A phenylalanine on one of the target's helices is the most distinctive residue of this site: a large aromatic ring with a leucine right beside it, in a surface that also offers tyrosines, acidic side chains and several loops. The target is a DUF952 domain-containing protein from Cyanophyceae, possibly one domain of it, and the binder is a helical minibinder of 69 residues.

Target sequence: MQIVFHIVARKETENRKSRAYYEPSSLLTEGFIHCSYLHQVCRVANLFYQGQTDLLLMEIDKTKIGCQVIDEDLYDSGETFPHVYGKIPWYAVIAVHEFPTNEDGTFNLPSSVVAK

Starting binder: SLAEAVRERLREMSASKGGRSSRRARAYESMLELILRTLENPNVSEDSKAEFQEILEIFYRRFKELENQ

Backbone model:
Amino acid sequence: MQIVFHIVARKETENRKSRAYYEPSSLLTEGFIHCSYLHQVCRVANLFYQGQTDLLLMEIDKTKIGCQVIDEDLYDSGETFPHVYGKIPWYAVIAVHEFPTNEDGTFNLPSSVVAK
Amino acid sequence: SLAEAVRERLREMSASKGGRSSRRARAYESMLELILRTLENPNVSEDSKAEFQEILEIFYRRFKELENQ
Repeated sequence: MQIVFHIVARKETENRKSRAYYEPSSLLTEGFIHCSYLHQVCRVANLFYQGQTDLLLMEIDKTKIGCQVIDEDLYDSGETFPHVYGKIPWYAVIAVHEFPTNEDGTFNLPSSVVAK
Repeated sequence: SLAEAVRERLREMSASKGGRSSRRARAYESMLELILRTLENPNVSEDSKAEFQEILEIFYRRFKELENQ
């Protein structure tokens, strides 16, 4: 349980070379960054990101995040998700995977994730 | 429509300034926005949109229950 994933639009990663931290707007609007464990990734993508293009899947070393990560269920879904209560240092990001949709707008795990 | 009702409610909450600051309430608002975006996305099939309509109804009902606490 040391790896968490984050679904992100490509444009949100374009400042990686010039910034030490990934700091999405959800930190301001929600107070945390929503992440997923491996087995949750596709369910989240198909439930909340279906039909969206140009997405990436960030693979993150949970042990290098530094700020508090809480497994919680704020949605009464019956399932907890890892929520990151702070910005994520880019060095904690192990890999950034292409996350294309299938023809029907759904998602599958990228082969690059499985190959590791 | 339910989607229109949810959007109206979210606009009202945005206008009320400081009336809903709980972490859980804001998480629900963000989740409702995501579902609405999916329903409005032309790349999503009508069969899928019917499913997301049901999901929207469930989360909106829970959100209203949270507000009554």

Every structure and effect described here comes from computational prediction of the binding interface, not from measurement. Each mutant alters the binder and is compared with the baseline, the best design up to that point. The first baseline is the starting binder, which has no reliable placement on the target.

## Mutant 1: A27N

Benchmarked against the baseline, A27N ranks lower for predicted binding. The change puts a polar amide in place of a methyl group in the binder's second helix. Neither version docks convincingly, so there are no trustworthy contacts to explain the drop.

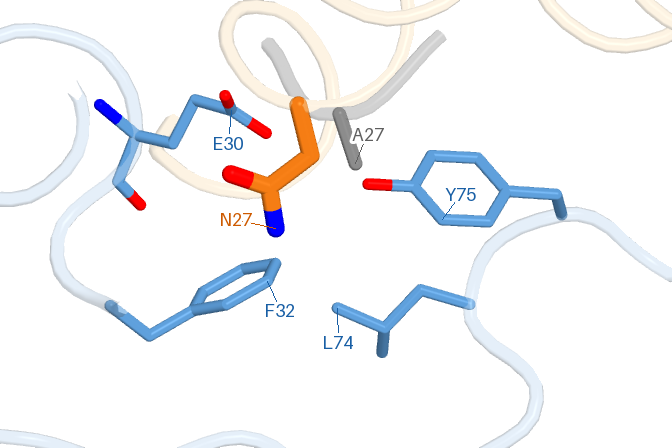
A27N near target residues E30, F32, L74 and Y75, with the old side chain in gray, the new one in orange and the target in blue. Only one of the repeated predictions is pictured each time, with dashes for its possible hydrogen bonds; only those that persist from model to model count as bonds in the text.

## Mutant 2: A27F

The predicted effect of A27F on binding is a reduction. A large aromatic ring does no more than the amide did to settle the binder on the target. With the pose still uncertain, we cannot blame a particular clash, and alanine stays.

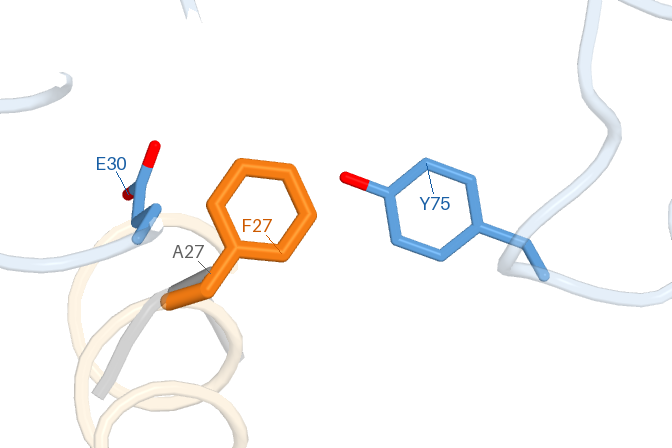
A27F near target E30 and Y75, with the old binder laid onto the new pose.

## Mutant 3: L34R and I35L

If L34R and I35L are introduced together, binding is predicted to improve. The binder now takes up a defined position. Its R34, in the second helix, forms a salt bridge with target E30, hydrogen-bonds to target H34, and lies against both that histidine and F48. Next door, binder L35 rests on the target's L47 and F48.

Arginine suits this mixed patch, since its aliphatic stem can cover a ring while its charged tip reaches an acid. The changes arrive together, so we cannot divide the credit. Both enter the baseline.

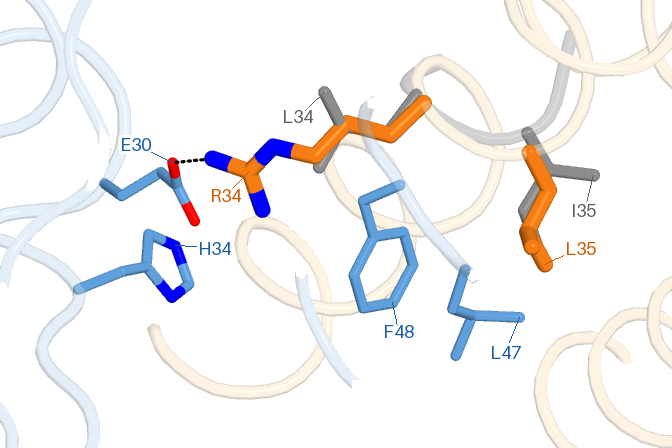
L34R and I35L with target E30, H34, L47 and F48.

## Mutant 4: F52H

Checked in silico, F52H looks like an upgrade. In the binder's third helix, the phenylalanine lay against target L47 and Q50. Histidine gives up the Q50 contact, stays on L47 and adds hydrogen bonding to the backbone of target N46 and L47. Further along, binder F59 comes to rest on target S77.

The likely advantage is that imidazole can pack as a ring while also satisfying backbone groups, which a phenyl ring cannot do. H52 is carried forward.

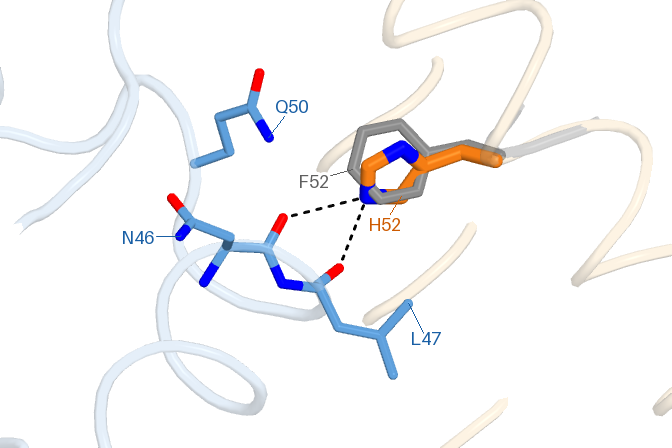
F52H with target N46, L47 and Q50.

## Mutant 5: S48V

Set against the baseline, S48V ranks lower for predicted binding. Binder S48, in the third helix, hydrogen-bonds to target Q50, whereas valine can only lean on it. The losses also spread: binder T38 and N43 lose their hydrogen bonds to the backbone of target L47 and G51, respectively, and binder N41 no longer packs against G51. The small hydroxyl seems to help seat this whole end of the interface, and serine is retained.

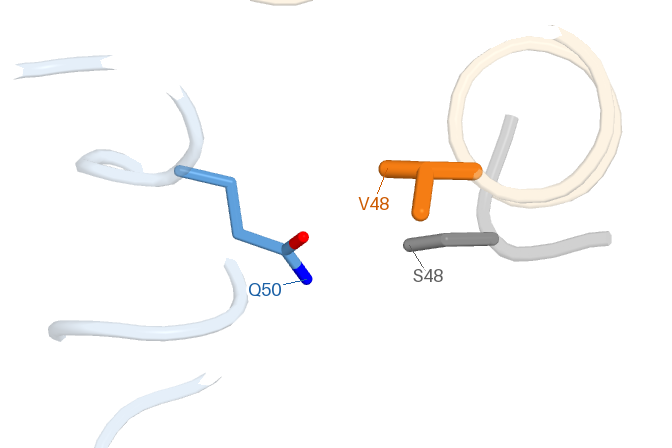
S48V with target Q50.

## Mutant 6: R23Y and R62F

Together, R23Y and R62F have a negative predicted effect on binding. In the second helix, binder R23 lay against target Y85; tyrosine keeps that contact, adds a hydrogen bond to it and reaches target F32 and L74. In the third helix, binder R62 had a salt bridge and a backbone hydrogen bond with target D76, while phenylalanine finds no lasting partner.

Binder R24 picks up a salt bridge with D76, but binder A27 comes off target F32 and binder F59 off target S77. Losing the charge at position 62 is a plausible cause, though the pair does not isolate it. Neither change is kept.

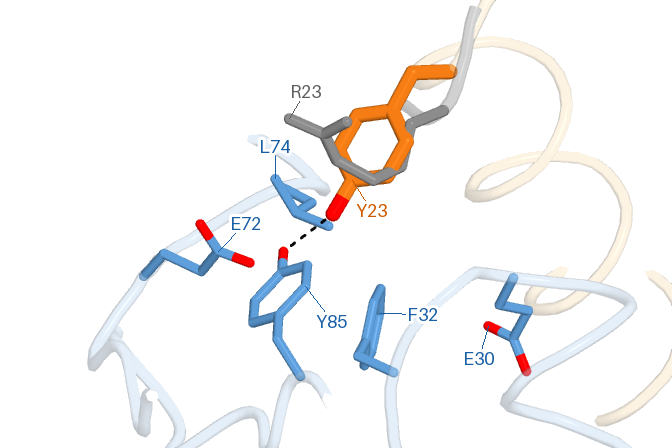
R23Y with target E30, F32, E72, L74 and Y85.

## Mutant 7: H52E

If H52E is introduced, binding is predicted to weaken sharply. The histidine packed on target L47 and bonded to the backbone of N46 and L47; with glutamate, the binder no longer has a dependable pose at all. If the histidine donates to backbone carbonyls, a carboxylate would face them with negative charge and no hydrogen to offer, and it is a poor cover for leucine besides. H52 stays.

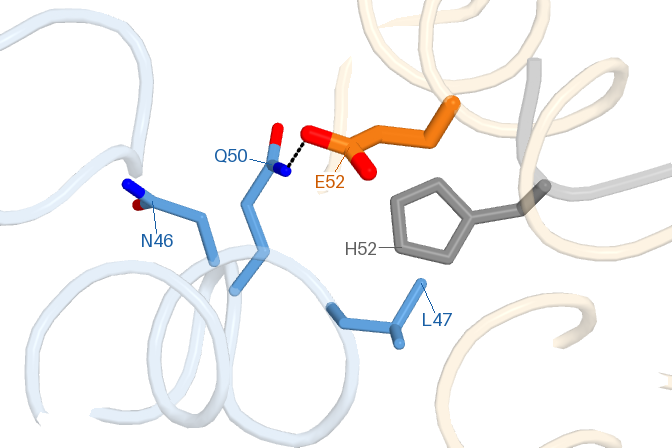
H52E with target N46, L47 and Q50.

## Mutant 8: F59Y and R62K

In the computed comparison, F59Y with R62K comes out as an upgrade. Both sit in the binder's third helix. F59 touched target S77, and tyrosine extends that packing to target Y75. Lysine at position 62 preserves the salt bridge with target D76 but lacks the arginine's backbone hydrogen bond.

That bond appears dispensable in this combination, and the added aromatic contact may account for the gain, though neither change is tested alone. Both join the baseline.

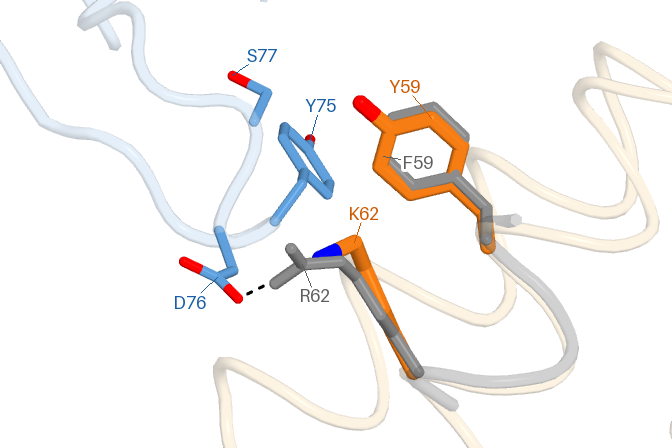
R62K and F59Y with target Y75, D76 and S77.

## Mutant 9: R34K and I55R

Benchmarked against the baseline, the mutant carrying R34K and I55R ranks lower for predicted binding. Lysine at binder position 34 still lies on target F48, but loses the arginine's salt bridge with target E30 and its contacts with target H34. In the third helix, arginine at position 55 packs on target L47, as isoleucine did.

Binder R23 gains contact with target F32, while binder T38 loses its bond to the L47 backbone and binder Y59 leaves target Y75. Positive charge alone evidently does not reproduce R34's contacts, although I55R may share the blame. Both changes are dropped.

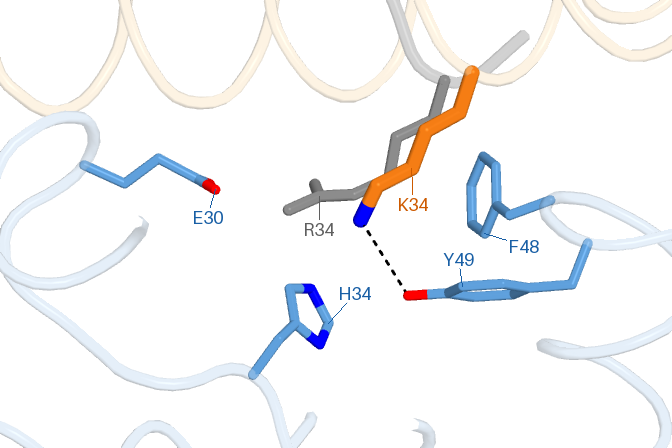
R34K with target E30, H34, F48 and Y49.

## Mutant 10: S30G

Judged against the baseline, the predicted effect of S30G is an improvement. Binder S30, in the second helix, packed against target E30 and hydrogen-bonded to it, whereas glycine only grazes it. The contacts do not explain this gain, and glycine usually costs a helix some stability. One untested possibility is that it leaves the glutamate more room to pair with binder R34. G30 is carried forward.

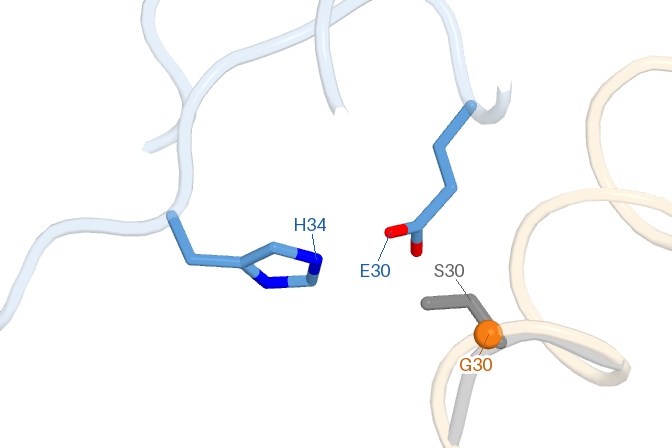
S30G with target E30 and H34.

## Mutant 11: T38V

With T38V introduced, the prediction is that binding will improve. Threonine, in the binder's second helix, hydrogen-bonded to the backbone of target L47. Valine has almost the same shape with a methyl in place of the hydroxyl, and it packs against target F48 and Q50 instead. Beside that aromatic ring, nonpolar contact seems to be worth more than the hydrogen bond. V38 enters the baseline.

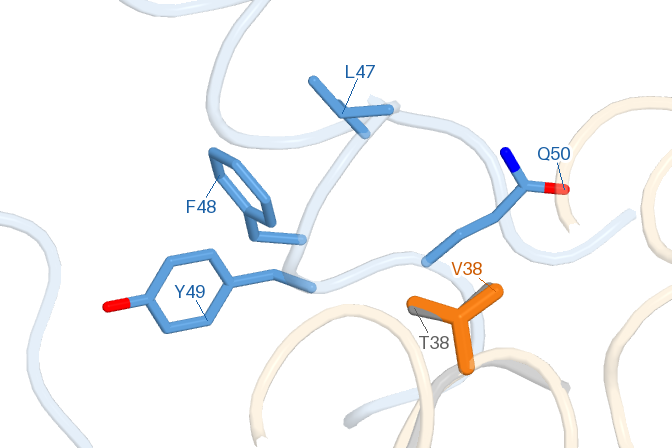
T38V with target L47, F48, Y49 and Q50.

## Mutant 12: K17E

Checked in silico, K17E looks like a wash. The change reverses a charge in a binder loop, but neither side chain makes a persistent contact with the target, which probably explains the indifference. The baseline keeps lysine.

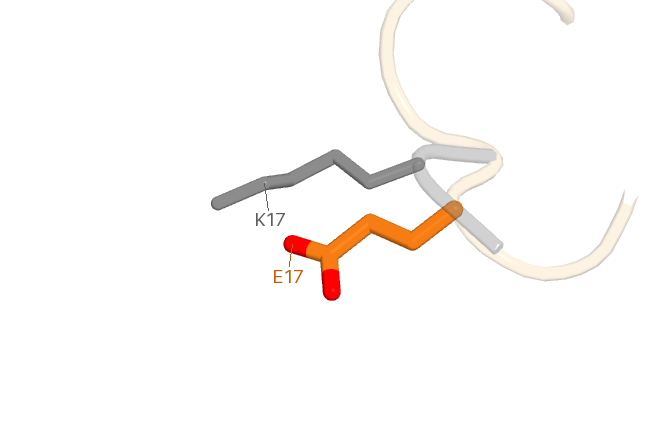
K17E, with no target residue close enough to be drawn.

## Mutant 13: R23L

Compared with the baseline, R23L ranks about equally for predicted binding. In the current pose, binder R23 forms a salt bridge with target E72 and both hydrogen-bonds to and packs on target Y85. Leucine gives up the polar interactions, stays on Y85 and adds packing against target F32. The extra nonpolar contact may roughly repay what is lost. With no clear gain, arginine remains.

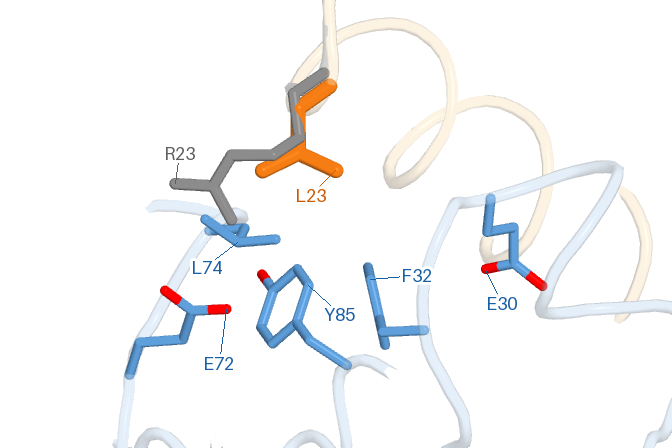
R23L with target E30, F32, E72, L74 and Y85.

## Mutant 14: A25V

The computed effect of A25V on binding is essentially neutral. Although position 25 belongs to the binder's second helix, neither alanine nor valine engages the target consistently, so the added bulk has little to act on. Alanine is retained.

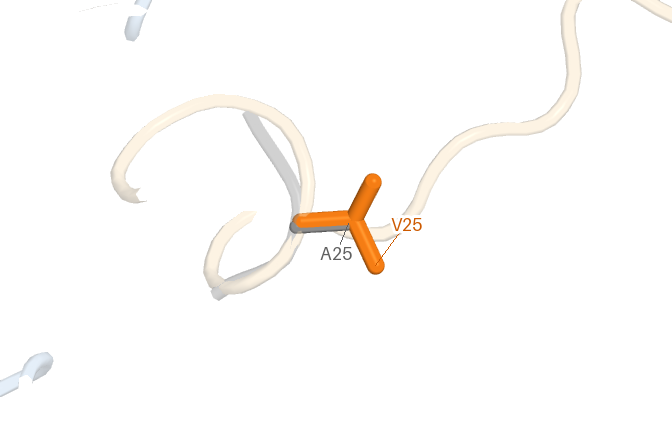
A25V, with no target residue near enough to appear.

## Mutant 15: N41H

If N41H is introduced, binding is expected to stay about the same. From the loop between the binder's second and third helices, asparagine rests on target G51 and hydrogen-bonds to its backbone. Histidine does both as well, suggesting that either polar group serves here. The baseline keeps asparagine.

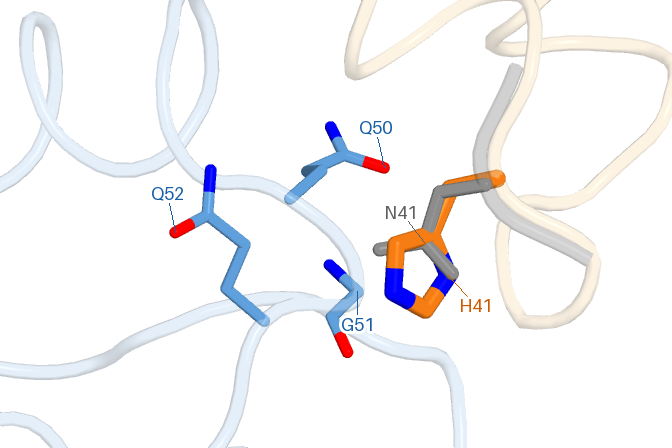
N41H with target Q50, G51 and Q52.

## Mutant 16: R34N

In the computed comparison, R34N looks like a downgrade. Asparagine still touches target F48, but the salt bridge with target E30 and the hydrogen bond and packing with target H34 all disappear. Lysine lost the same contacts, and this time no second change clouds the result. The position appears to need arginine's reach and its broad, hydrogen-bonding guanidinium, so R34 stays.

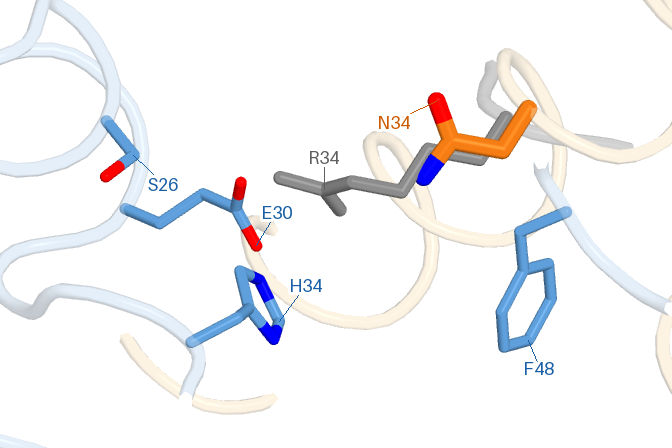
R34N with target S26, E30, H34 and F48.

## What this target wants

The best design overall is mutant 11, which carries S30G, L34R, I35L, T38V, F52H, F59Y and R62K. It ranks far above the starting binder for predicted binding, and its modelled interface is confident.

Final binder: SLAEAVRERLREMSASKGGRSSRRARAYEGMLERLLRVLENPNVSEDSKAEHQEILEIYYRKFKELENQ

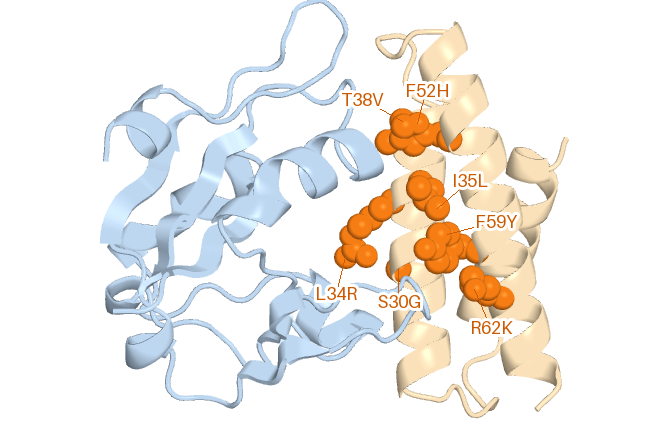
The whole final complex, with the target in pale blue, the binder in pale orange and the side chains that differ from the start as orange spheres.

The predictions favor nonpolar cover for the target's L47 and F48, supplied by binder M31, L35, V38 and I55, with specific polar contacts around it. The best-supported of these are arginine at binder position 34, spanning target E30 and H34; histidine at 52, meeting the backbone of target N46 and L47; and serine at 48, bonding to target Q50.

Along the target's loop from L74 to S77, binder R24, A27, Y28 and Y59 provide packing and backbone hydrogen bonds, and K62 pairs with D76. Tyrosine at 59 and a positive side chain at 62 are favored, though on evidence from paired changes only. Glycine is preferred to serine at binder position 30, for reasons that remain unclear.

There is latitude at binder position 23 for arginine or leucine, at 41 for asparagine or histidine, and at 17 and 25, which make no steady contact. Above all, the predictions argue against glutamate at binder position 52. They also disfavor replacing R34 with a shorter side chain, trading the hydroxyl of S48 for valine's bulk, and, more tentatively, removing the charge that faces target D76.